# Side-chain replacements in a minibinder for alkyl hydroperoxide reductase C

The target is bacterial alkyl hydroperoxide reductase C.

Target sequence: MRAEIGSTAPLFVLDGVVGQEFKKISLSDYRGRWVVLFFYPGDFTFVCPTEITGFNAALDEFGKASADVLAVSADSKFSHLAWLNSDALGKIGYPLLSDFTKQTARAYGVLDENTGAARRGLFIIDPAGVIQYQVVHGDKVGRSVEETLRVLVALQTEELCPLNWKPGASTIRPKK

Starting binder sequence: DDGRWDVRPFRYDLKDKNGKPYYVIIFLLKRRKNGKIEFLIAIEIYYDGKYYSLEIYFSIPVPQ

Computed backbone of the complex, before any changes:
Amino acid sequence: MRAEIGSTAPLFVLDGVVGQEFKKISLSDYRGRWVVLFFYPGDFTFVCPTEITGFNAALDEFGKASADVLAVSADSKFSHLAWLNSDALGKIGYPLLSDFTKQTARAYGVLDENTGAARRGLFIIDPAGVIQYQVVHGDKVGRSVEETLRVLVALQTEELCPLNWKPGASTIRPKK
Amino acid sequence: DDGRWDVRPFRYDLKDKNGKPYYVIIFLLKRRKNGKIEFLIAIEIYYDGKYYSLEIYFSIPVPQ
């Protein structure tokens, strides 16, 4: 199944790390909630920790919007734990998932087959499990937490949001 | 401590009998939690584009 806007997000069950505990995380368990799912190229790199910590700093805002955050790379759960225990990240309040077989990144169309690492793809998945937003960045440019949150809130209005829409702005209501 | 893992990775770059390269990463994990000392040994092998793993877990009570 291809990961496209309007399609059901490819399901997965992955090993993950939450704090100091290993857990298996299933996407299907998130039905009824929004999911911000983002892939990153790898642990112990330079741009990726800014993204991991940036989404963590906004975790309460995502929670208030009934959204959970999941981060995924091809690194093993043991690499994730070692990274969390380095001084690079601080405490992270959401799961780091291990796509060790690379099957999930491939299913989402974000696997770089030449390097074996995921591209910087981010997906917003609605409570019915449908992909409503995706963005893919090149390796050198981190993604925007603020834009992710803006789009999430816009999607939740279920109305027509014009360009540069911000929470609280008017929506488009066609006359009839 | 408060359940924090001490994680020690070791990487070994190897060759099979035909000179084909592969590598092994061994993780030694230890923590103290709830009156127990937990140990986990994880062995990850990357050979011919494939991944293999083995995990060994055990714990002992903290001595009095």

Every structure and outcome here reflects a computed prediction of the interface, and none is a laboratory measurement.

## The edge around target Gln20 and Glu21

Problem 1. What does W5R do in the binder's N-terminal loop?

Solution. It makes a far poorer predicted binder than the start. Binder Trp5 rests against target Gln20 and Leu81, with backbone hydrogen bonds to Gln20 and Asn85. With arginine, no reliable bound arrangement emerges. A flexible, charged chain probably cannot stand in for the broad indole ring.

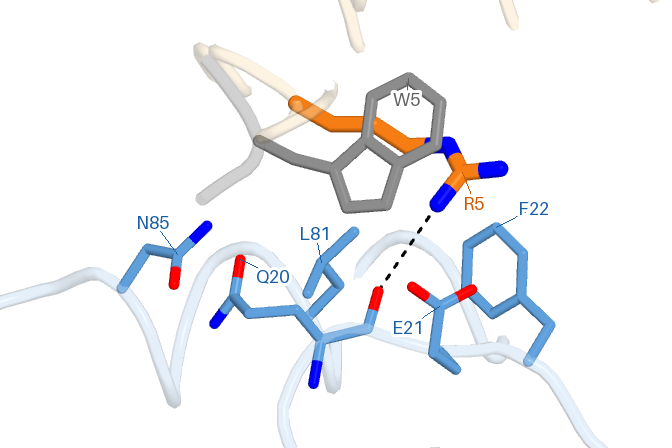
W5R, with the old side chain gray, the new one orange, and target Gln20, Glu21, Phe22, Leu81 and Asn85 blue. In every panel, a dashed line is a polar contact in that particular model; the discussion ignores those that don't recur across predictions.

Problem 2. How does K33G, in the binder's second strand, compare with the start?

Solution. This is a poorer predicted binder. Binder Lys33 forms a salt bridge with target Glu21, while the glycine variant cannot be placed with confidence. Glycine's flexibility may unsettle the strand, so the missing charge need not be the cause.

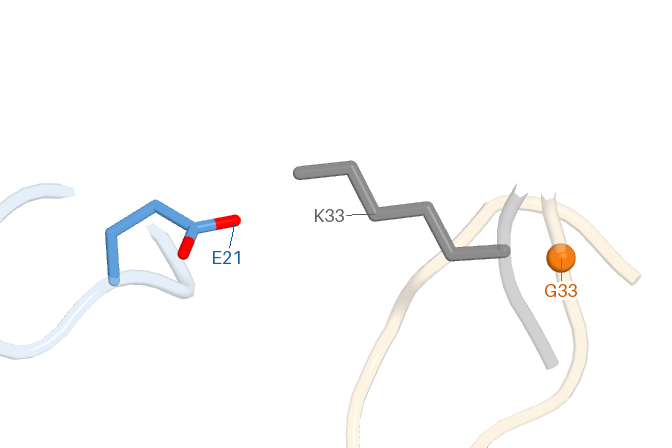
K33G beside target Glu21.

Problem 3. What follows from W5Q, which puts a neutral amide in the binder's loop?

Solution. A far poorer predicted binder results, and the start remains the best design so far. The variant's position on the target is uncertain. Glutamine can form hydrogen bonds, but presumably lacks the surface that tryptophan lays against target Gln20 and Leu81.

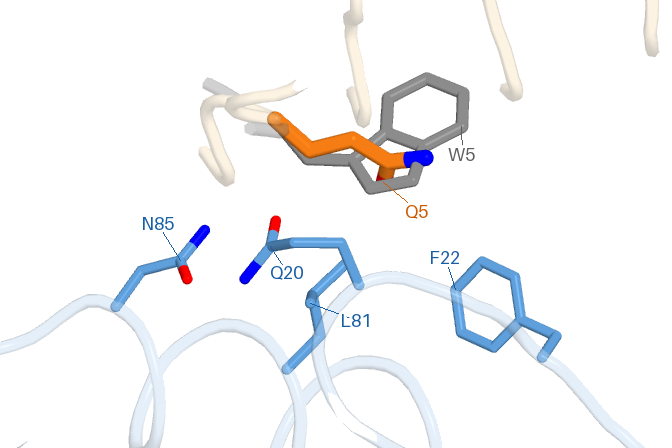
W5Q laid onto the earlier design's pose, with target Gln20, Phe22, Leu81 and Asn85.

## The sheet facing target Phe78 and Phe100, and nearby loops

Problem 4. Does L40I, a swap of isomers in the second strand, matter?

Solution. Yes, it gives a better predicted binder and is carried forward. Binder Leu40 touches target Phe78, whereas Ile40 also reaches Phe22. Wider hydrophobic contact may help, as may the preference of β-branched residues for strands.

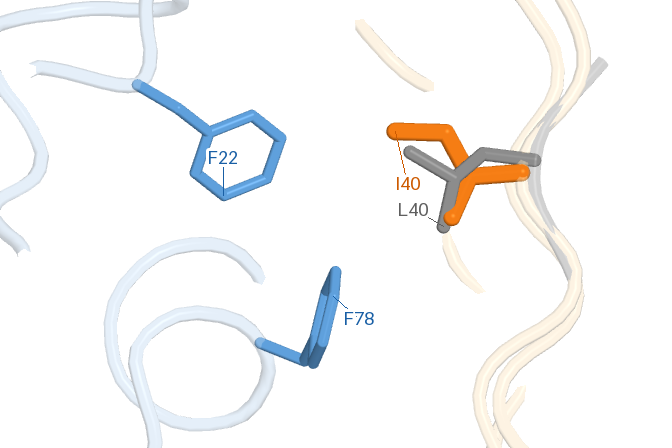
L40I with target Phe22 and Phe78.

Problem 5. How does F27V/R31W/E44A, across the second and third strands, fare?

Solution. It is a far poorer predicted binder than the best design so far. Beforehand, binder Phe27 lies against target Phe78 and Ser79. Binder Arg31 bonds to the backbone of target Gln20 and pairs with Glu21, and binder Glu44 hydrogen-bonds to target Ser76. Afterwards there is no dependable complex, and this step cannot assign blame to any one replacement.

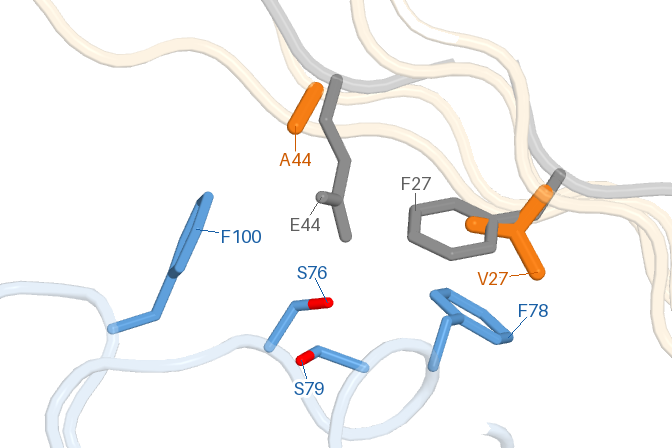
F27V and E44A laid onto the earlier design's pose, with target Ser76, Phe78, Ser79 and Phe100.

Problem 6. What happens when Y51V shrinks a side chain in the fourth strand?

Solution. The design becomes a better predicted binder, and Val51 is kept alongside Ile40. Both tyrosine and valine touch target Phe100, so the contacts do not explain the gain. Valine may suit the strand while still offering the ring a nonpolar surface.

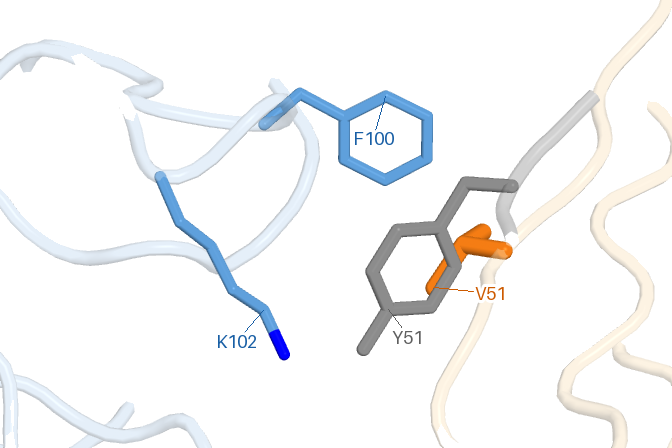
Y51V with target Phe100 and Lys102.

Problem 7. What is the effect of R4V in the N-terminal loop?

Solution. The variant is a comparable predicted binder and is not kept. Binder Arg4 touches target Gln20 and Asn85 and hydrogen-bonds to the Asn85 backbone. Valine retains only the Gln20 contact, and binder Ile40 loses touch with target Phe22. The lost interactions appear dispensable here.

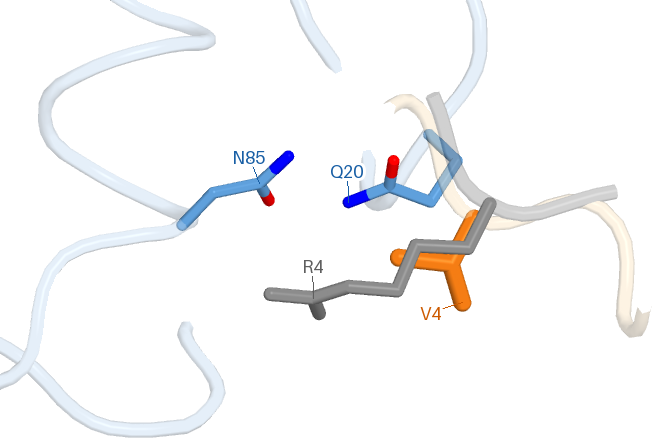
R4V with target Gln20 and Asn85.

Problem 8. How does the design respond to S53P in the fourth strand?

Solution. It is about as good a predicted binder as before, and Ser53 stays. Serine and proline both sit against target Phe100. Proline often disrupts strands because it lacks a backbone amide hydrogen, but this site seems to accommodate it.

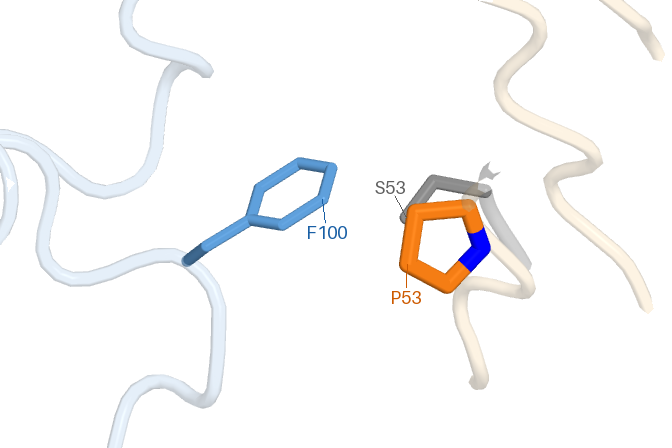
S53P beside target Phe100.

Problem 9. What does G49Y do by adding a ring to a binder loop?

Solution. It leaves a similar predicted binder and is set aside. Neither glycine nor tyrosine makes lasting contact with the target, which probably explains the indifference.

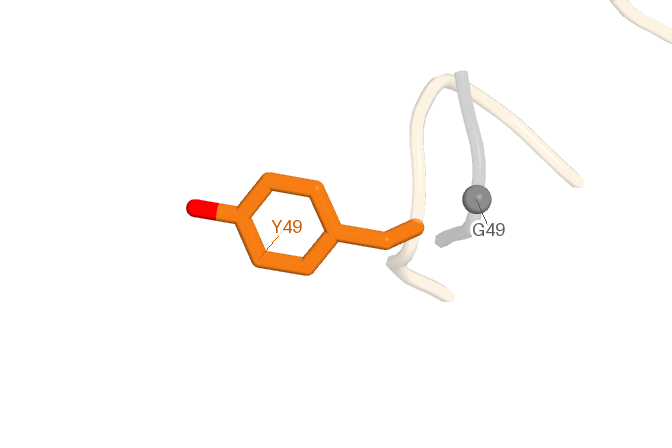
G49Y, with no target residue close enough to be drawn.

Problem 10. What comes of F27D in the second strand?

Solution. The result is a far poorer predicted binder. Binder Phe27 covers target Phe78 and Ser79, while aspartate reaches only Phe78. A carboxylate beside that nonpolar ring probably gives up water without gaining a good partner.

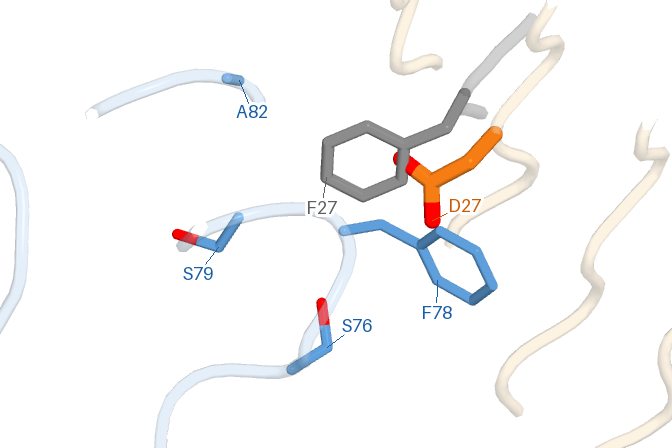
F27D with target Ser76, Phe78, Ser79 and Ala82.

Problem 11. How does D6N/P9M/A42N, in the first and third strands, compare with the best design so far?

Solution. It is a better predicted binder, and all three replacements are carried forward. Binder Met9 reaches target Phe44, where proline had no steady contact. Binder Asn42 touches target Phe78 as alanine did, and position 6 has no steady contact before or after. Binder Ile40 loses its contact with target Phe22. The new methionine contact, or the removal of proline from a strand, could help, but no replacement is tested alone.

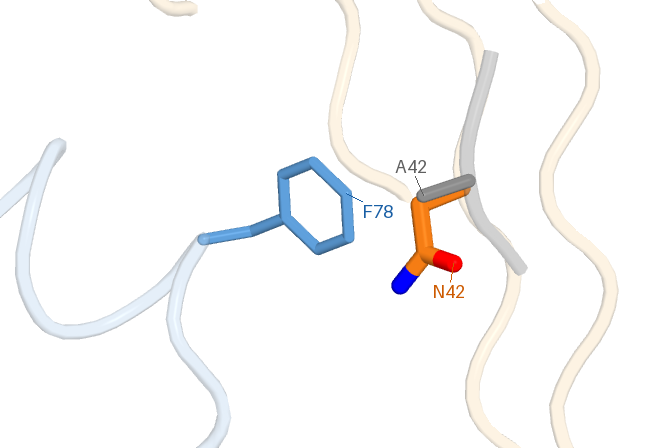
A42N beside target Phe78.

## From target Glu21 across to the helix bearing Leu81

Problem 12. What does the charge reversal R31E do in the second strand?

Solution. It produces a far poorer predicted binder. Binder Arg31 bonds to the backbone of target Gln20 and forms a salt bridge with Glu21, whereas glutamate holds no steady contact. Binder Lys33 also loses its bridge to target Glu21, and binder Trp5 loses packing and a hydrogen bond with target Gln20, although binder Phe27 gains contact with target Ala82. Repulsion between the glutamates plausibly loosens this edge.

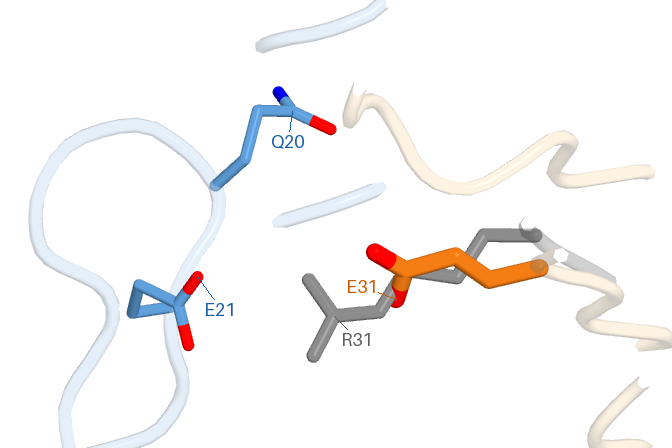
R31E with target Gln20 and Glu21.

Problem 13. Where does K33H/N42S/V51L, spread over three strands, leave the design?

Solution. This step yields a poorer predicted binder. Binder His33 only grazes target Glu21, where lysine made a salt bridge. Binder Ser42 and Leu51 preserve the contacts with target Phe78 and Phe100, respectively. The lost bridge is the most visible difference, but altered fit at the other sites could also be responsible.

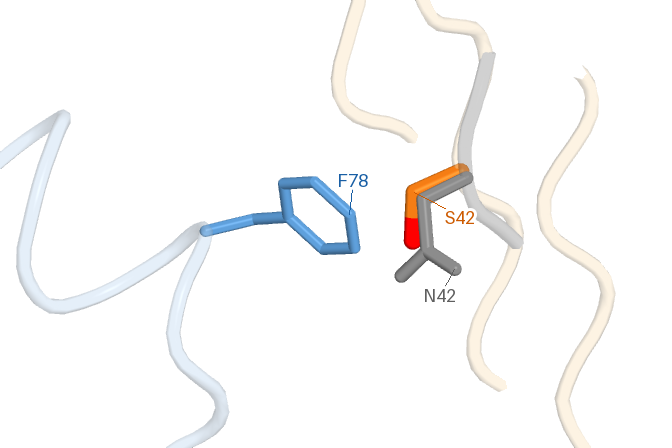
N42S beside target Phe78.

Problem 14. How does W5D, a short acidic side chain in the N-terminal loop, fare?

Solution. The variant is a far poorer predicted binder. In the best design so far, binder Trp5 nestles against target Gln20, Phe22 and Leu81. Aspartate keeps the backbone hydrogen bonds to target Gln20 and Asn85 but none of that packing. Binder Arg4 lets go of target Asn85, and binder Glu55 of target Phe78. New contacts from binder Val7 to target Asn85 and binder Phe27 to target Ala82 apparently cannot compensate.

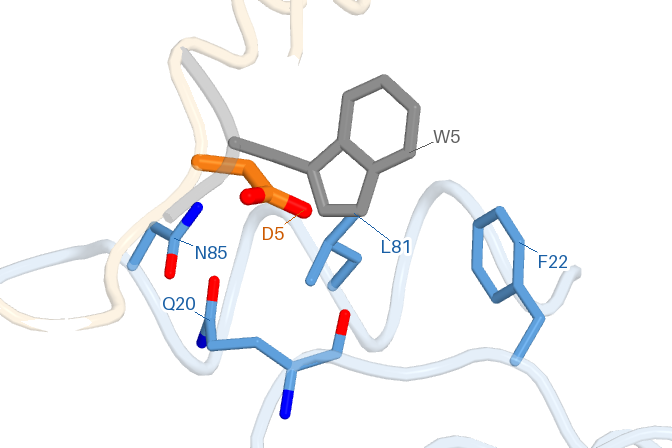
W5D with target Gln20, Phe22, Leu81 and Asn85.

Problem 15. What does F27N do in the second strand?

Solution. It makes a poorer predicted binder. Asparagine still touches target Phe78 but not Ser79, and binder Trp5 loses contact with target Phe22. The setback is milder than with aspartate, suggesting that losing the ring costs something and adding charge costs more, although the two steps begin from different designs.

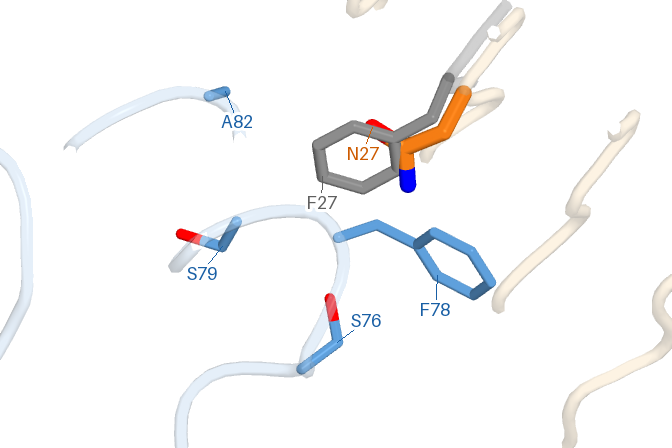
F27N with target Ser76, Phe78, Ser79 and Ala82.

Problem 16. What happens with K33V in the same strand?

Solution. A roughly equivalent predicted binder results, and Lys33 stays. Valine gives up the salt bridge to target Glu21 and makes no steady contact, so the bridge seems optional in this design. Valine favors strands and glycine does not, which may explain the contrast with K33G.

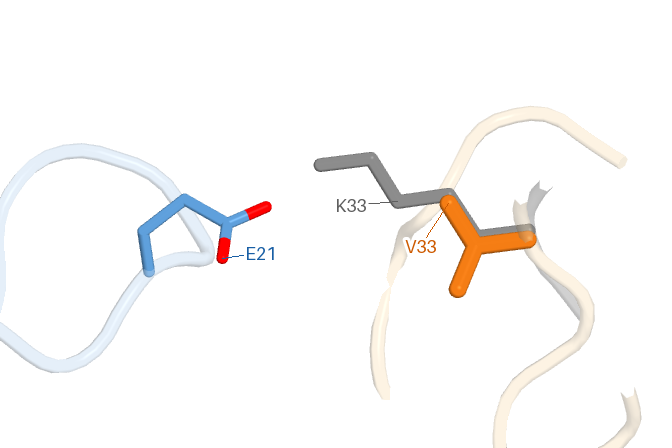
K33V beside target Glu21.

Problem 17. How does W5M, a flexible nonpolar side chain in the N-terminal loop, compare?

Solution. It is a far poorer predicted binder. Methionine retains the backbone hydrogen bonds and touches target Leu81, but loses the packing against Gln20 and Phe22 and the side-chain hydrogen bond to the Gln20 backbone. Binder Arg4 also parts from target Gln20. Hydrophobicity alone appears insufficient without the indole's shape and hydrogen-bond donor.

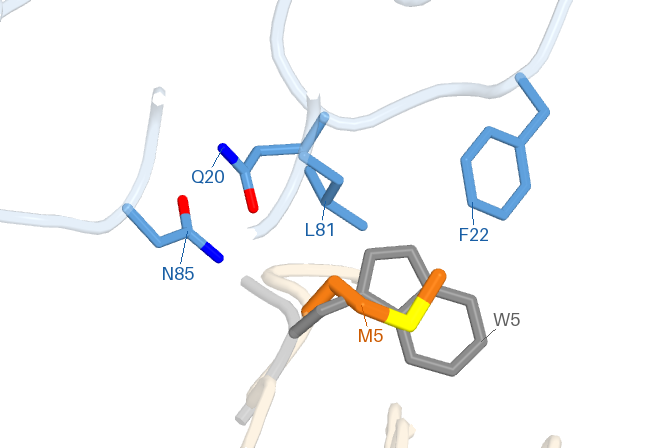
W5M with target Gln20, Phe22, Leu81 and Asn85.

## The whole interface

The best design overall comes from step 11 and carries D6N/P9M/L40I/A42N/Y51V. It is a far better predicted binder than the start, with a confidently modelled interface.

Final binder sequence: DDGRWNVRMFRYDLKDKNGKPYYVIIFLLKRRKNGKIEFIINIEIYYDGKVYSLEIYFSIPVPQ

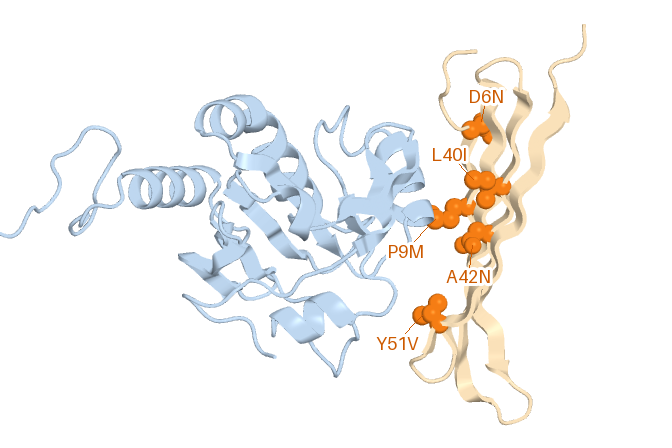
The final complex, with the target pale blue, the binder pale orange, and side chains that differ from the start as orange spheres.

The predictions favor three anchors on the binder. Tryptophan at position 5 fits against target Gln20, Phe22 and Leu81. Phenylalanine at 27 covers target Phe78 and Ser79, and arginine at 31 engages target Glu21 and the Gln20 backbone.

Around these, the predictions favor β-branched nonpolar residues on the binder's strands: isoleucine at 40 by target Phe78, and valine at 51 by target Phe100. Binder Asn6, Met9 and Asn42 are favored as a group, with methionine extending the interface to target Phe44. Binder positions 4, 49 and 53 tolerate the replacements tried, and 33 accepts valine.

The predictions argue against replacing the indole at binder position 5, putting small polar or acidic residues at 27, placing a negative charge at 31, or introducing glycine into the strand at 33.